Student: The target is a YacL family protein from Neptunomonas phycophila.

Target sequence: MEYDFYIDDLNHPTARCSMESEAIGRWLTDECTSIAQSEHLLRVITELIHQKRFDYQQASEDWLLRMTGTDVEVVANTLGFEPDVELPEDLSFYDLESMAGCGLEDFKALIENWLIFLAEC

Starting binder: QKRYLRFRPGADSPAAILIAMYSILLDFYFDVEDEEDEDDEETKEIREILESLLEAFRELIRARQEARKKKKKND

Folding the sequences together gives this model.
Amino acid sequence: MEYDFYIDDLNHPTARCSMESEAIGRWLTDECTSIAQSEHLLRVITELIHQKRFDYQQASEDWLLRMTGTDVEVVANTLGFEPDVELPEDLSFYDLESMAGCGLEDFKALIENWLIFLAEC
Amino acid sequence: QKRYLRFRPGADSPAAILIAMYSILLDFYFDVEDEEDEDDEETKEIREILESLLEAFRELIRARQEARKKKKKND
């Protein structure tokens, strides 16, 4: 998984992940905005690796995060929101932007690097 | 104005060292927590020390972020 971190025009820390992981980058930007939140996730990931827990879920109005000892998935919570009235013919590509998954070790590395980025902002 | 802080993962920045050490400490903490004898006084003491170290690293990480924000604000 490849990613870039940057500060946007509104001075917000932003993550952009590679094509298959775009939803993870958006989730990180929207939901994982502080040192404390990032540290919390790193602790939970470590619990999963050590089999102190077997799964973990974290939900907000906009997102669901699911983690196991091997895999991570983020899903945009769009079911409670109305679809667009008139959409382009390529609607299937928008569905791919609503969810993404990766291995737990890849996600751990992402969170560690995000935490480094936030500490240097 | 668009600003790109292209972050390359690297092990040589002070923040990278702190977070790497914090991650190692977390791994060790949960290795100690795997001990089945929770009433062992020595194991309890080690666990308390590790919890204190974890908190100290959290504080150092936050302190670095605050110091960077102040420096950036004064530029």

All structures and outcomes here are predicted rather than measured.

The first candidate has methionine in place of the binder's Phe30, which lies against the target's Arg43, Thr46, Glu47, His50 and Lys52. What happens?

Tutor: By the model, it is about as likely to bind as the starting design, which remains our baseline. Methionine reaches all those residues except Arg43, so a flexible hydrophobic side chain seems able to stand in for the ring.

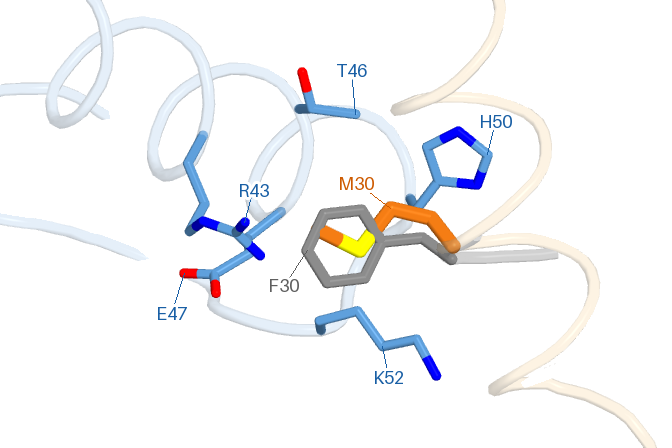
Methionine in place of Phe30, with the old side chain gray, the new one orange, and target residues Arg43, Thr46, Glu47, His50 and Lys52 blue. Throughout, dashed lines are the polar contacts of just the one model drawn; a bond that most other predictions lack is treated as absent in the text.

Student: What about glycine in place of Pro9 and serine in place of Asp27? Pro9 has no stable contact, while Asp27 hydrogen-bonds to the target's His50 and forms a salt bridge with its Lys108.

Tutor: The score is essentially level, and the baseline stays. Gly9 finds no lasting partner, and Ser27 bonds to target His50 through its own backbone. The salt bridge is gone, which suggests it is dispensable here.

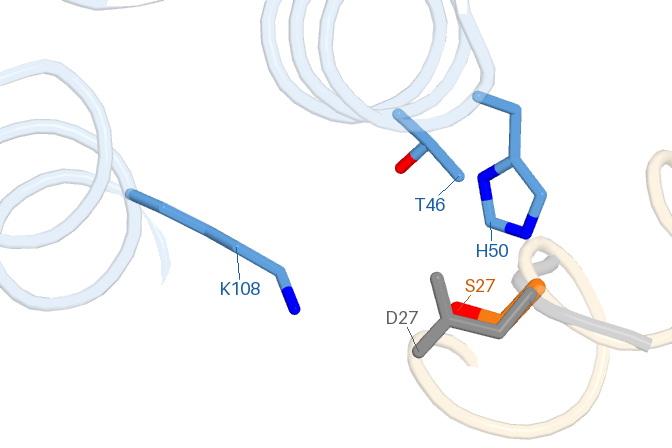
Serine in place of Asp27, with the target's Thr46, His50 and Lys108.

Student: The second helix now takes aspartate in place of Arg64 and isoleucine in place of Gln65. Arg64 pairs with target Glu120. Gln65 touches the target's Ile35, Leu118 and Ala119, and hydrogen-bonds to the Leu118 backbone.

Tutor: The model rates this candidate far less likely to bind, and cannot place it reliably. Aspartate may repel target Glu120, and isoleucine's side chain cannot hydrogen-bond, but either replacement could be responsible.

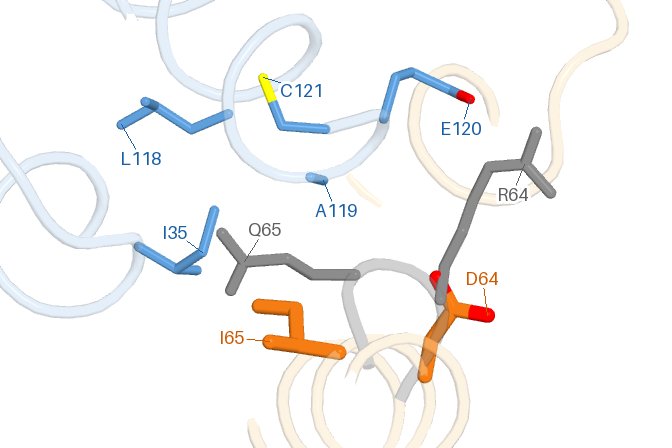
Aspartate in place of Arg64 and isoleucine in place of Gln65, with the target's Ile35 and Leu118 through Cys121.

Student: And phenylalanine in place of Leu26, with alanine in place of Glu33? Both are in the first helix, where Leu26 nestles against the target's Leu42, Arg43 and Thr46, and Glu33 rests on its Lys52.

Tutor: That pair is far inferior by the score. There is no trustworthy arrangement from which to read contacts. The ring might crowd the target's helix, though this candidate cannot separate that from losing the glutamate.

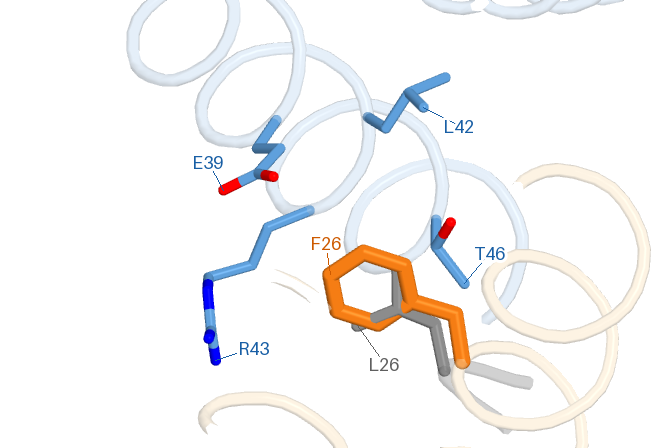
Phenylalanine in place of Leu26, with the target's Glu39, Leu42, Arg43 and Thr46.

Student: How about leucine in place of both Asp27 and Asp34? Asp27 engages the target's His50 and Lys108, and Asp34 forms a salt bridge with its Lys52.

Tutor: Binding becomes much less likely, by the model, and no dependable complex emerges. Serine is tolerated at position 27, so losing that charge alone is a poor explanation. Perhaps greasy side chains suit this polar patch badly, or losing both acids is too much.

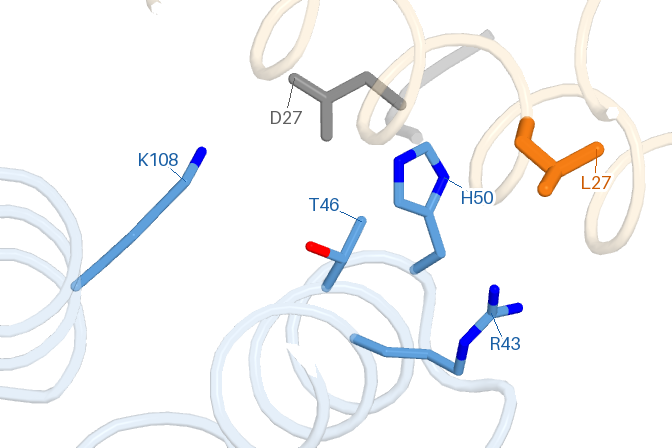
Leucine in place of Asp27, laid onto the earlier design's pose, with the target's Arg43, Thr46, His50 and Lys108.

Student: What does phenylalanine in place of Leu26 do alone, at that contact with the target's Leu42, Arg43 and Thr46?

Tutor: By the score it is far inferior to the baseline, again without a reliable placement. This replacement is therefore enough to do the damage. Both side chains are hydrophobic, so the likely problem is shape: the site accommodates leucine but apparently not a larger, rigid ring.

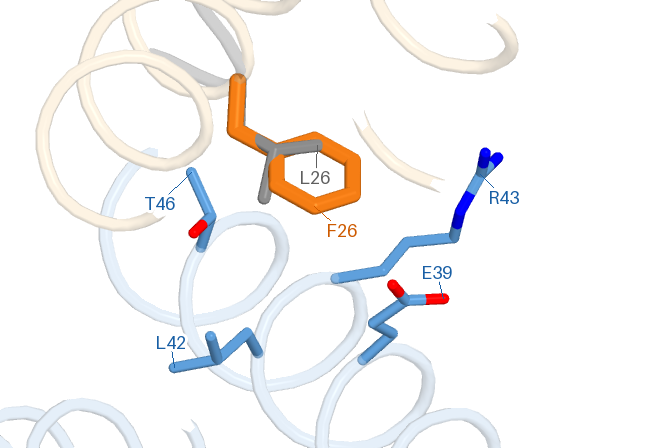
Phenylalanine in place of Leu26, beside target residues Glu39, Leu42, Arg43 and Thr46.

Student: Next come aspartate in place of Ala16, which touches target Ile116, and serine in place of Asp34, the partner of target Lys52.

Tutor: The model sees little difference, so neither is kept. Asp16 still touches target Ile116, Ser34 only grazes the target's His50 and Lys52, and binder Arg62 leaves target Ile35. The Asp34 salt bridge also looks dispensable, at least with Asp27 present.

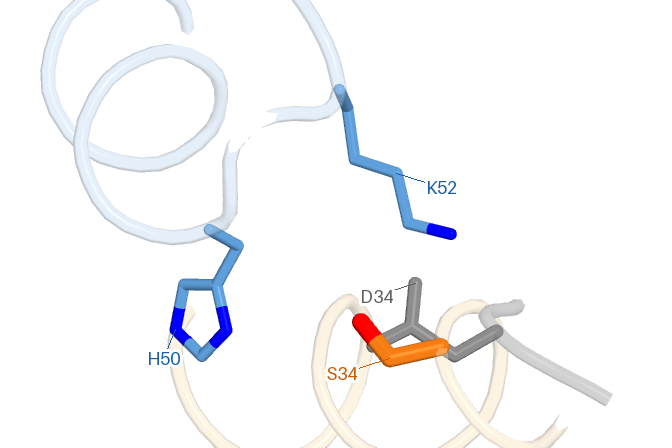
Serine in place of Asp34, with the target's His50 and Lys52.

Student: And histidine in place of Pro9, the loop residue with no stable contact?

Tutor: It is about as likely to bind, by the model, and the baseline stands. His9 reaches target Ile116, while binder Leu26 loses target Thr46. A new contact need not bring a net gain.

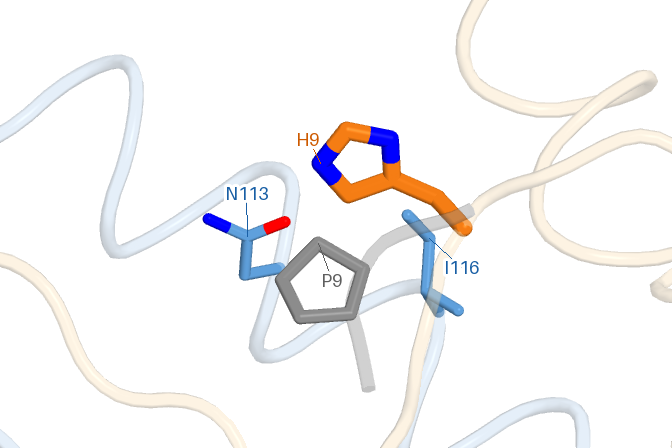
Histidine in place of Pro9, with the old binder laid onto the new pose beside the target's Asn113 and Ile116.

Student: What about histidine in place of both Arg6 and Gln65? Arg6, in a loop, brushes Asp4 and Phe5 on a target strand. Gln65 meets the target's Ile35, Leu118 and Ala119.

Tutor: This candidate is far more likely to bind, by the model, and becomes the baseline. His6 hydrogen-bonds to target Asp4. His65 stays against target Ile35 and bonds to the backbone of the target's Ala119 and Cys121, while the binder's Ile61 and Arg62 lose touch with Ile35. The new bonds may secure both ends of the target chain, but neither histidine can be credited alone.

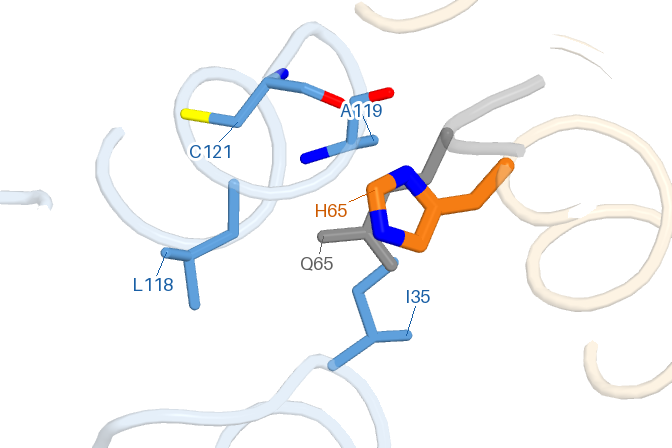
Histidine in place of Gln65, with the target's Ile35, Leu118, Ala119 and Cys121.

Student: On that baseline, what does valine in place of Ile19 do? The isoleucine sits against Leu115 and Ile116 on a target helix.

Tutor: It is superior by the score and is carried forward with the histidines. Val19 keeps both contacts and adds target Glu112. Binder Ala15 gains contact with target Ile116 and a backbone hydrogen bond to target Glu120, and binder Ile61 returns to target Ile35. The binder's His65 and Lys72 lose bonds to the target backbone at Cys121 and Glu120, respectively. The smaller side chain plausibly lets the helices settle together more snugly.

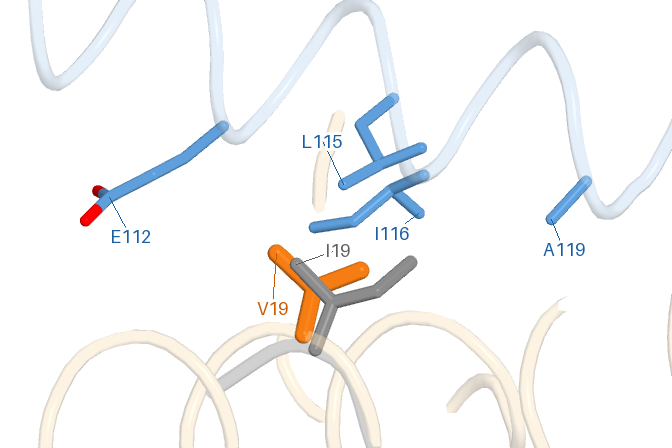
Valine in place of Ile19, with the target's Glu112, Leu115, Ile116 and Ala119.

Student: Now take arginine in place of both Leu5 and Lys72. Leu5 skims the target's Phe5, Tyr6 and Phe117, and Lys72 leans on its Cys121.

Tutor: The score hardly moves, and neither is adopted. Arg5 makes only glancing contacts, while Arg72 adds a bond to the backbone of target Cys121. Binder His6 gains target Tyr6, but binder Asp27 loses its backbone bond to target His50, and binder Asp31 its packing there. These shifts may offset one another.

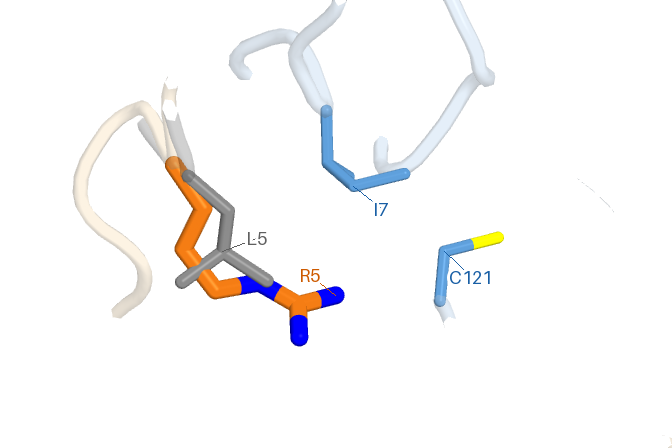
Arginine in place of Leu5, with the target's Ile7 and Cys121.

Student: And serine in place of Asp40, a loop residue with no lasting hold on the target?

Tutor: The model finds binding about equally likely, leaving the baseline as it is. Serine has no regular target partner either, which probably explains the indifference.

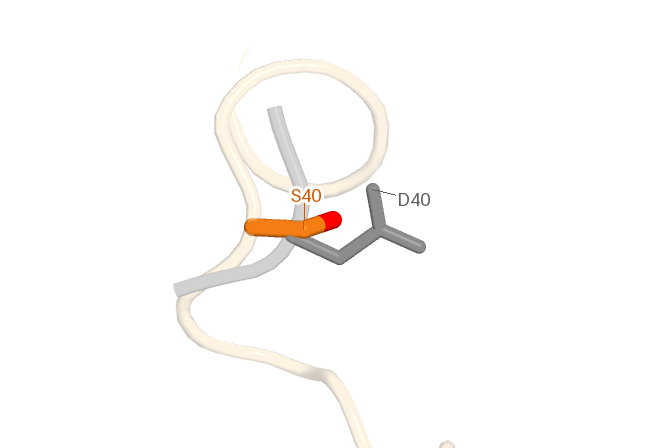
Serine in place of Asp40, with no target residue near enough to draw.

Student: What of arginine in place of Lys72 by itself, where the lysine touches target Cys121?

Tutor: It roughly ties with the baseline and is not kept. Arg72 retains that contact and bonds to the cysteine's backbone, while binder Asp27 loses its backbone bond to target His50. Either long, basic side chain seems to serve.

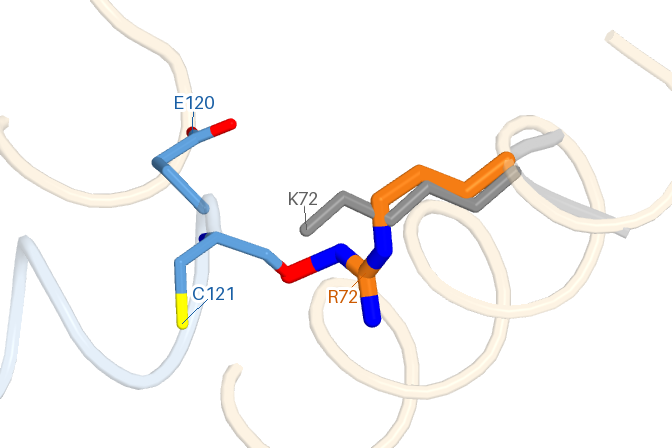
Arginine in place of Lys72, with the target's Glu120 and Cys121.

Student: Another candidate has lysine in place of Arg8, which has no stable contact, and asparagine in place of Arg58, which lies against target Glu39.

Tutor: By the score, it is far inferior. Lys8 remains unengaged, and Asn58 scarcely reaches target Glu39. Binder Ala15 loses target Ile116 and its bond to target Glu120, and binder Tyr22 loses target Leu42, although binder Lys72 regains its bond to the Glu120 backbone. Removing a long, positive side chain beside an acid is the likelier cause, but the replacements are not separated.

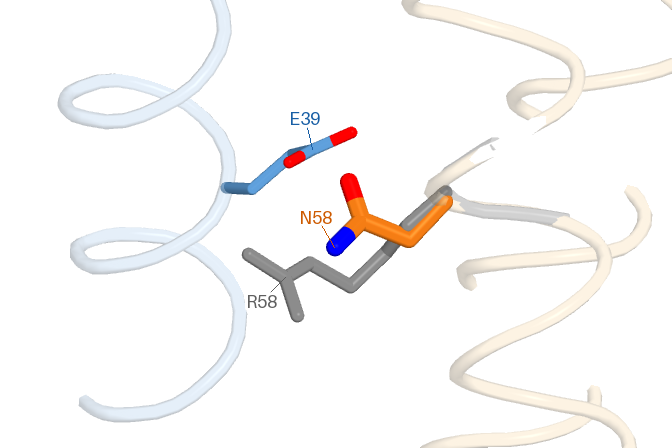
Asparagine in place of Arg58, with the target's Glu39.

Student: How does leucine in place of Tyr22 fare? The tyrosine rests on the target's Glu39 and Leu42.

Tutor: The model judges it much less likely to bind and offers no convincing complex. Leucine may be too short to cover that surface, and it lacks the hydroxyl that could hydrogen-bond to target Glu39.

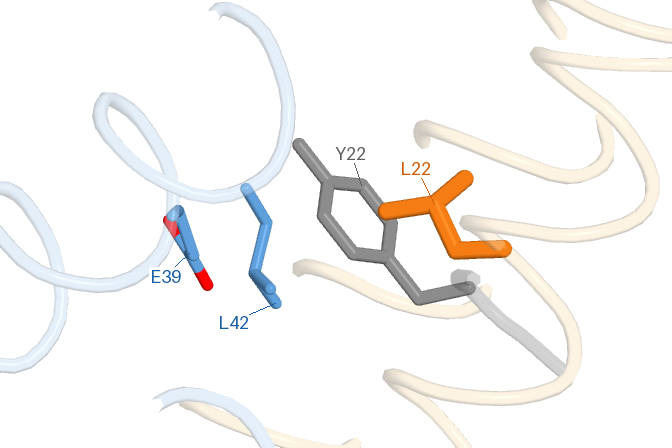
Leucine in place of Tyr22, laid onto the earlier design's pose, with the target's Glu39 and Leu42.

Student: And alanine in place of Lys71, on the second helix with no consistent target contact?

Tutor: The score is much the same, so the baseline holds. Ala71 is similarly unengaged, and neighboring Lys72 gains a bond to the backbone of target Cys121. The side chain at 71 appears to matter little.

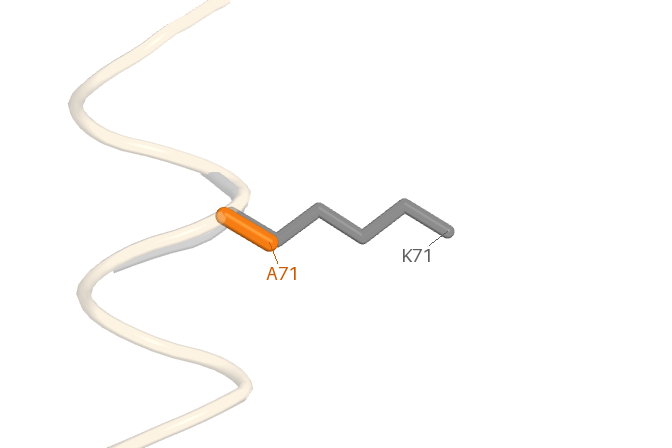
Alanine in place of Lys71, with no target residue close enough to show.

Student: What about aspartate in place of Glu33, which touches target Lys52?

Tutor: By the model it is about as likely to bind, and it is not adopted. Asp33 keeps the contact and adds a salt bridge and a backbone hydrogen bond to that lysine, while binder Asp27 loses its backbone bond to target His50. Extra polar contacts here seem to add little, perhaps because water competes for them.

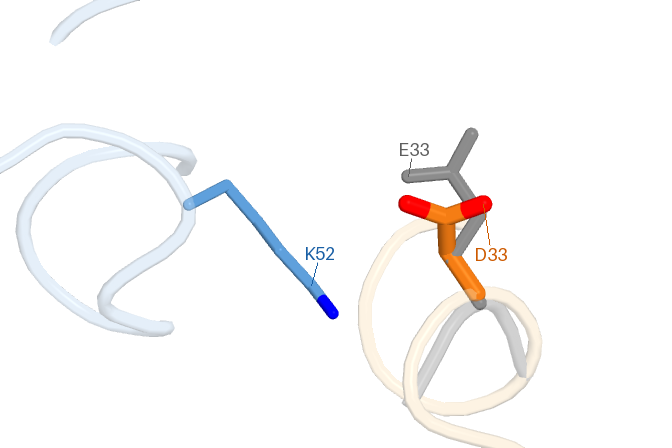
Aspartate in place of Glu33, with the target's Lys52.

Student: Which design comes out best overall?

Tutor: The one with histidine in place of Arg6 and Gln65, and valine in place of Ile19. By the model it is far more likely to bind than the start, and its interface is predicted with confidence.

Final binder: QKRYLHFRPGADSPAAILVAMYSILLDFYFDVEDEEDEDDEETKEIREILESLLEAFRELIRARHEARKKKKKND

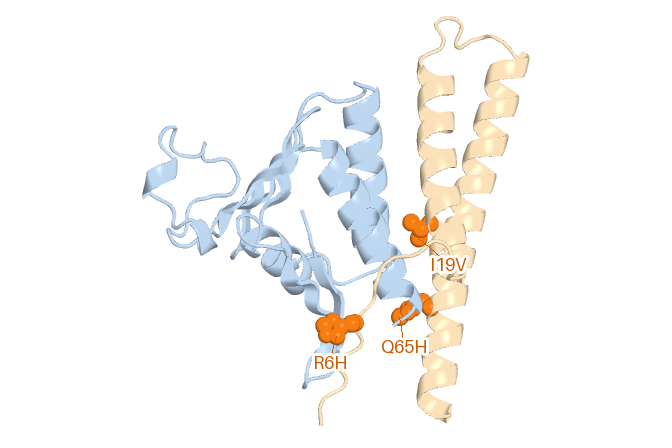
The whole final complex, with the target pale blue, the binder pale orange, and side chains that differ from the start as orange spheres.

Student: So what does this target want from a binder?

Tutor: The predictions favor closely fitted side chains along the binder's first helix: compact valine at 19 against the target's Leu115 and Ile116, tyrosine at 22 over its Glu39 and Leu42, and leucine at 26 against its Leu42, Arg43 and Thr46. Position 30 accepts phenylalanine or methionine.

Around that core they favor polar partners, on evidence from paired replacements. These are histidines at binder positions 6 and 65, the latter bonding to the target backbone at Leu118 in the final complex, and arginines at 58 and 64, facing the target's Glu39 and Glu120. Binder positions 9, 40 and 71 look forgiving.

The predictions argue against phenylalanine at 26 or leucine at 22, and against three combinations: leucines at 27 and 34, aspartate at 64 with isoleucine at 65, and asparagine at 58 with lysine at 8.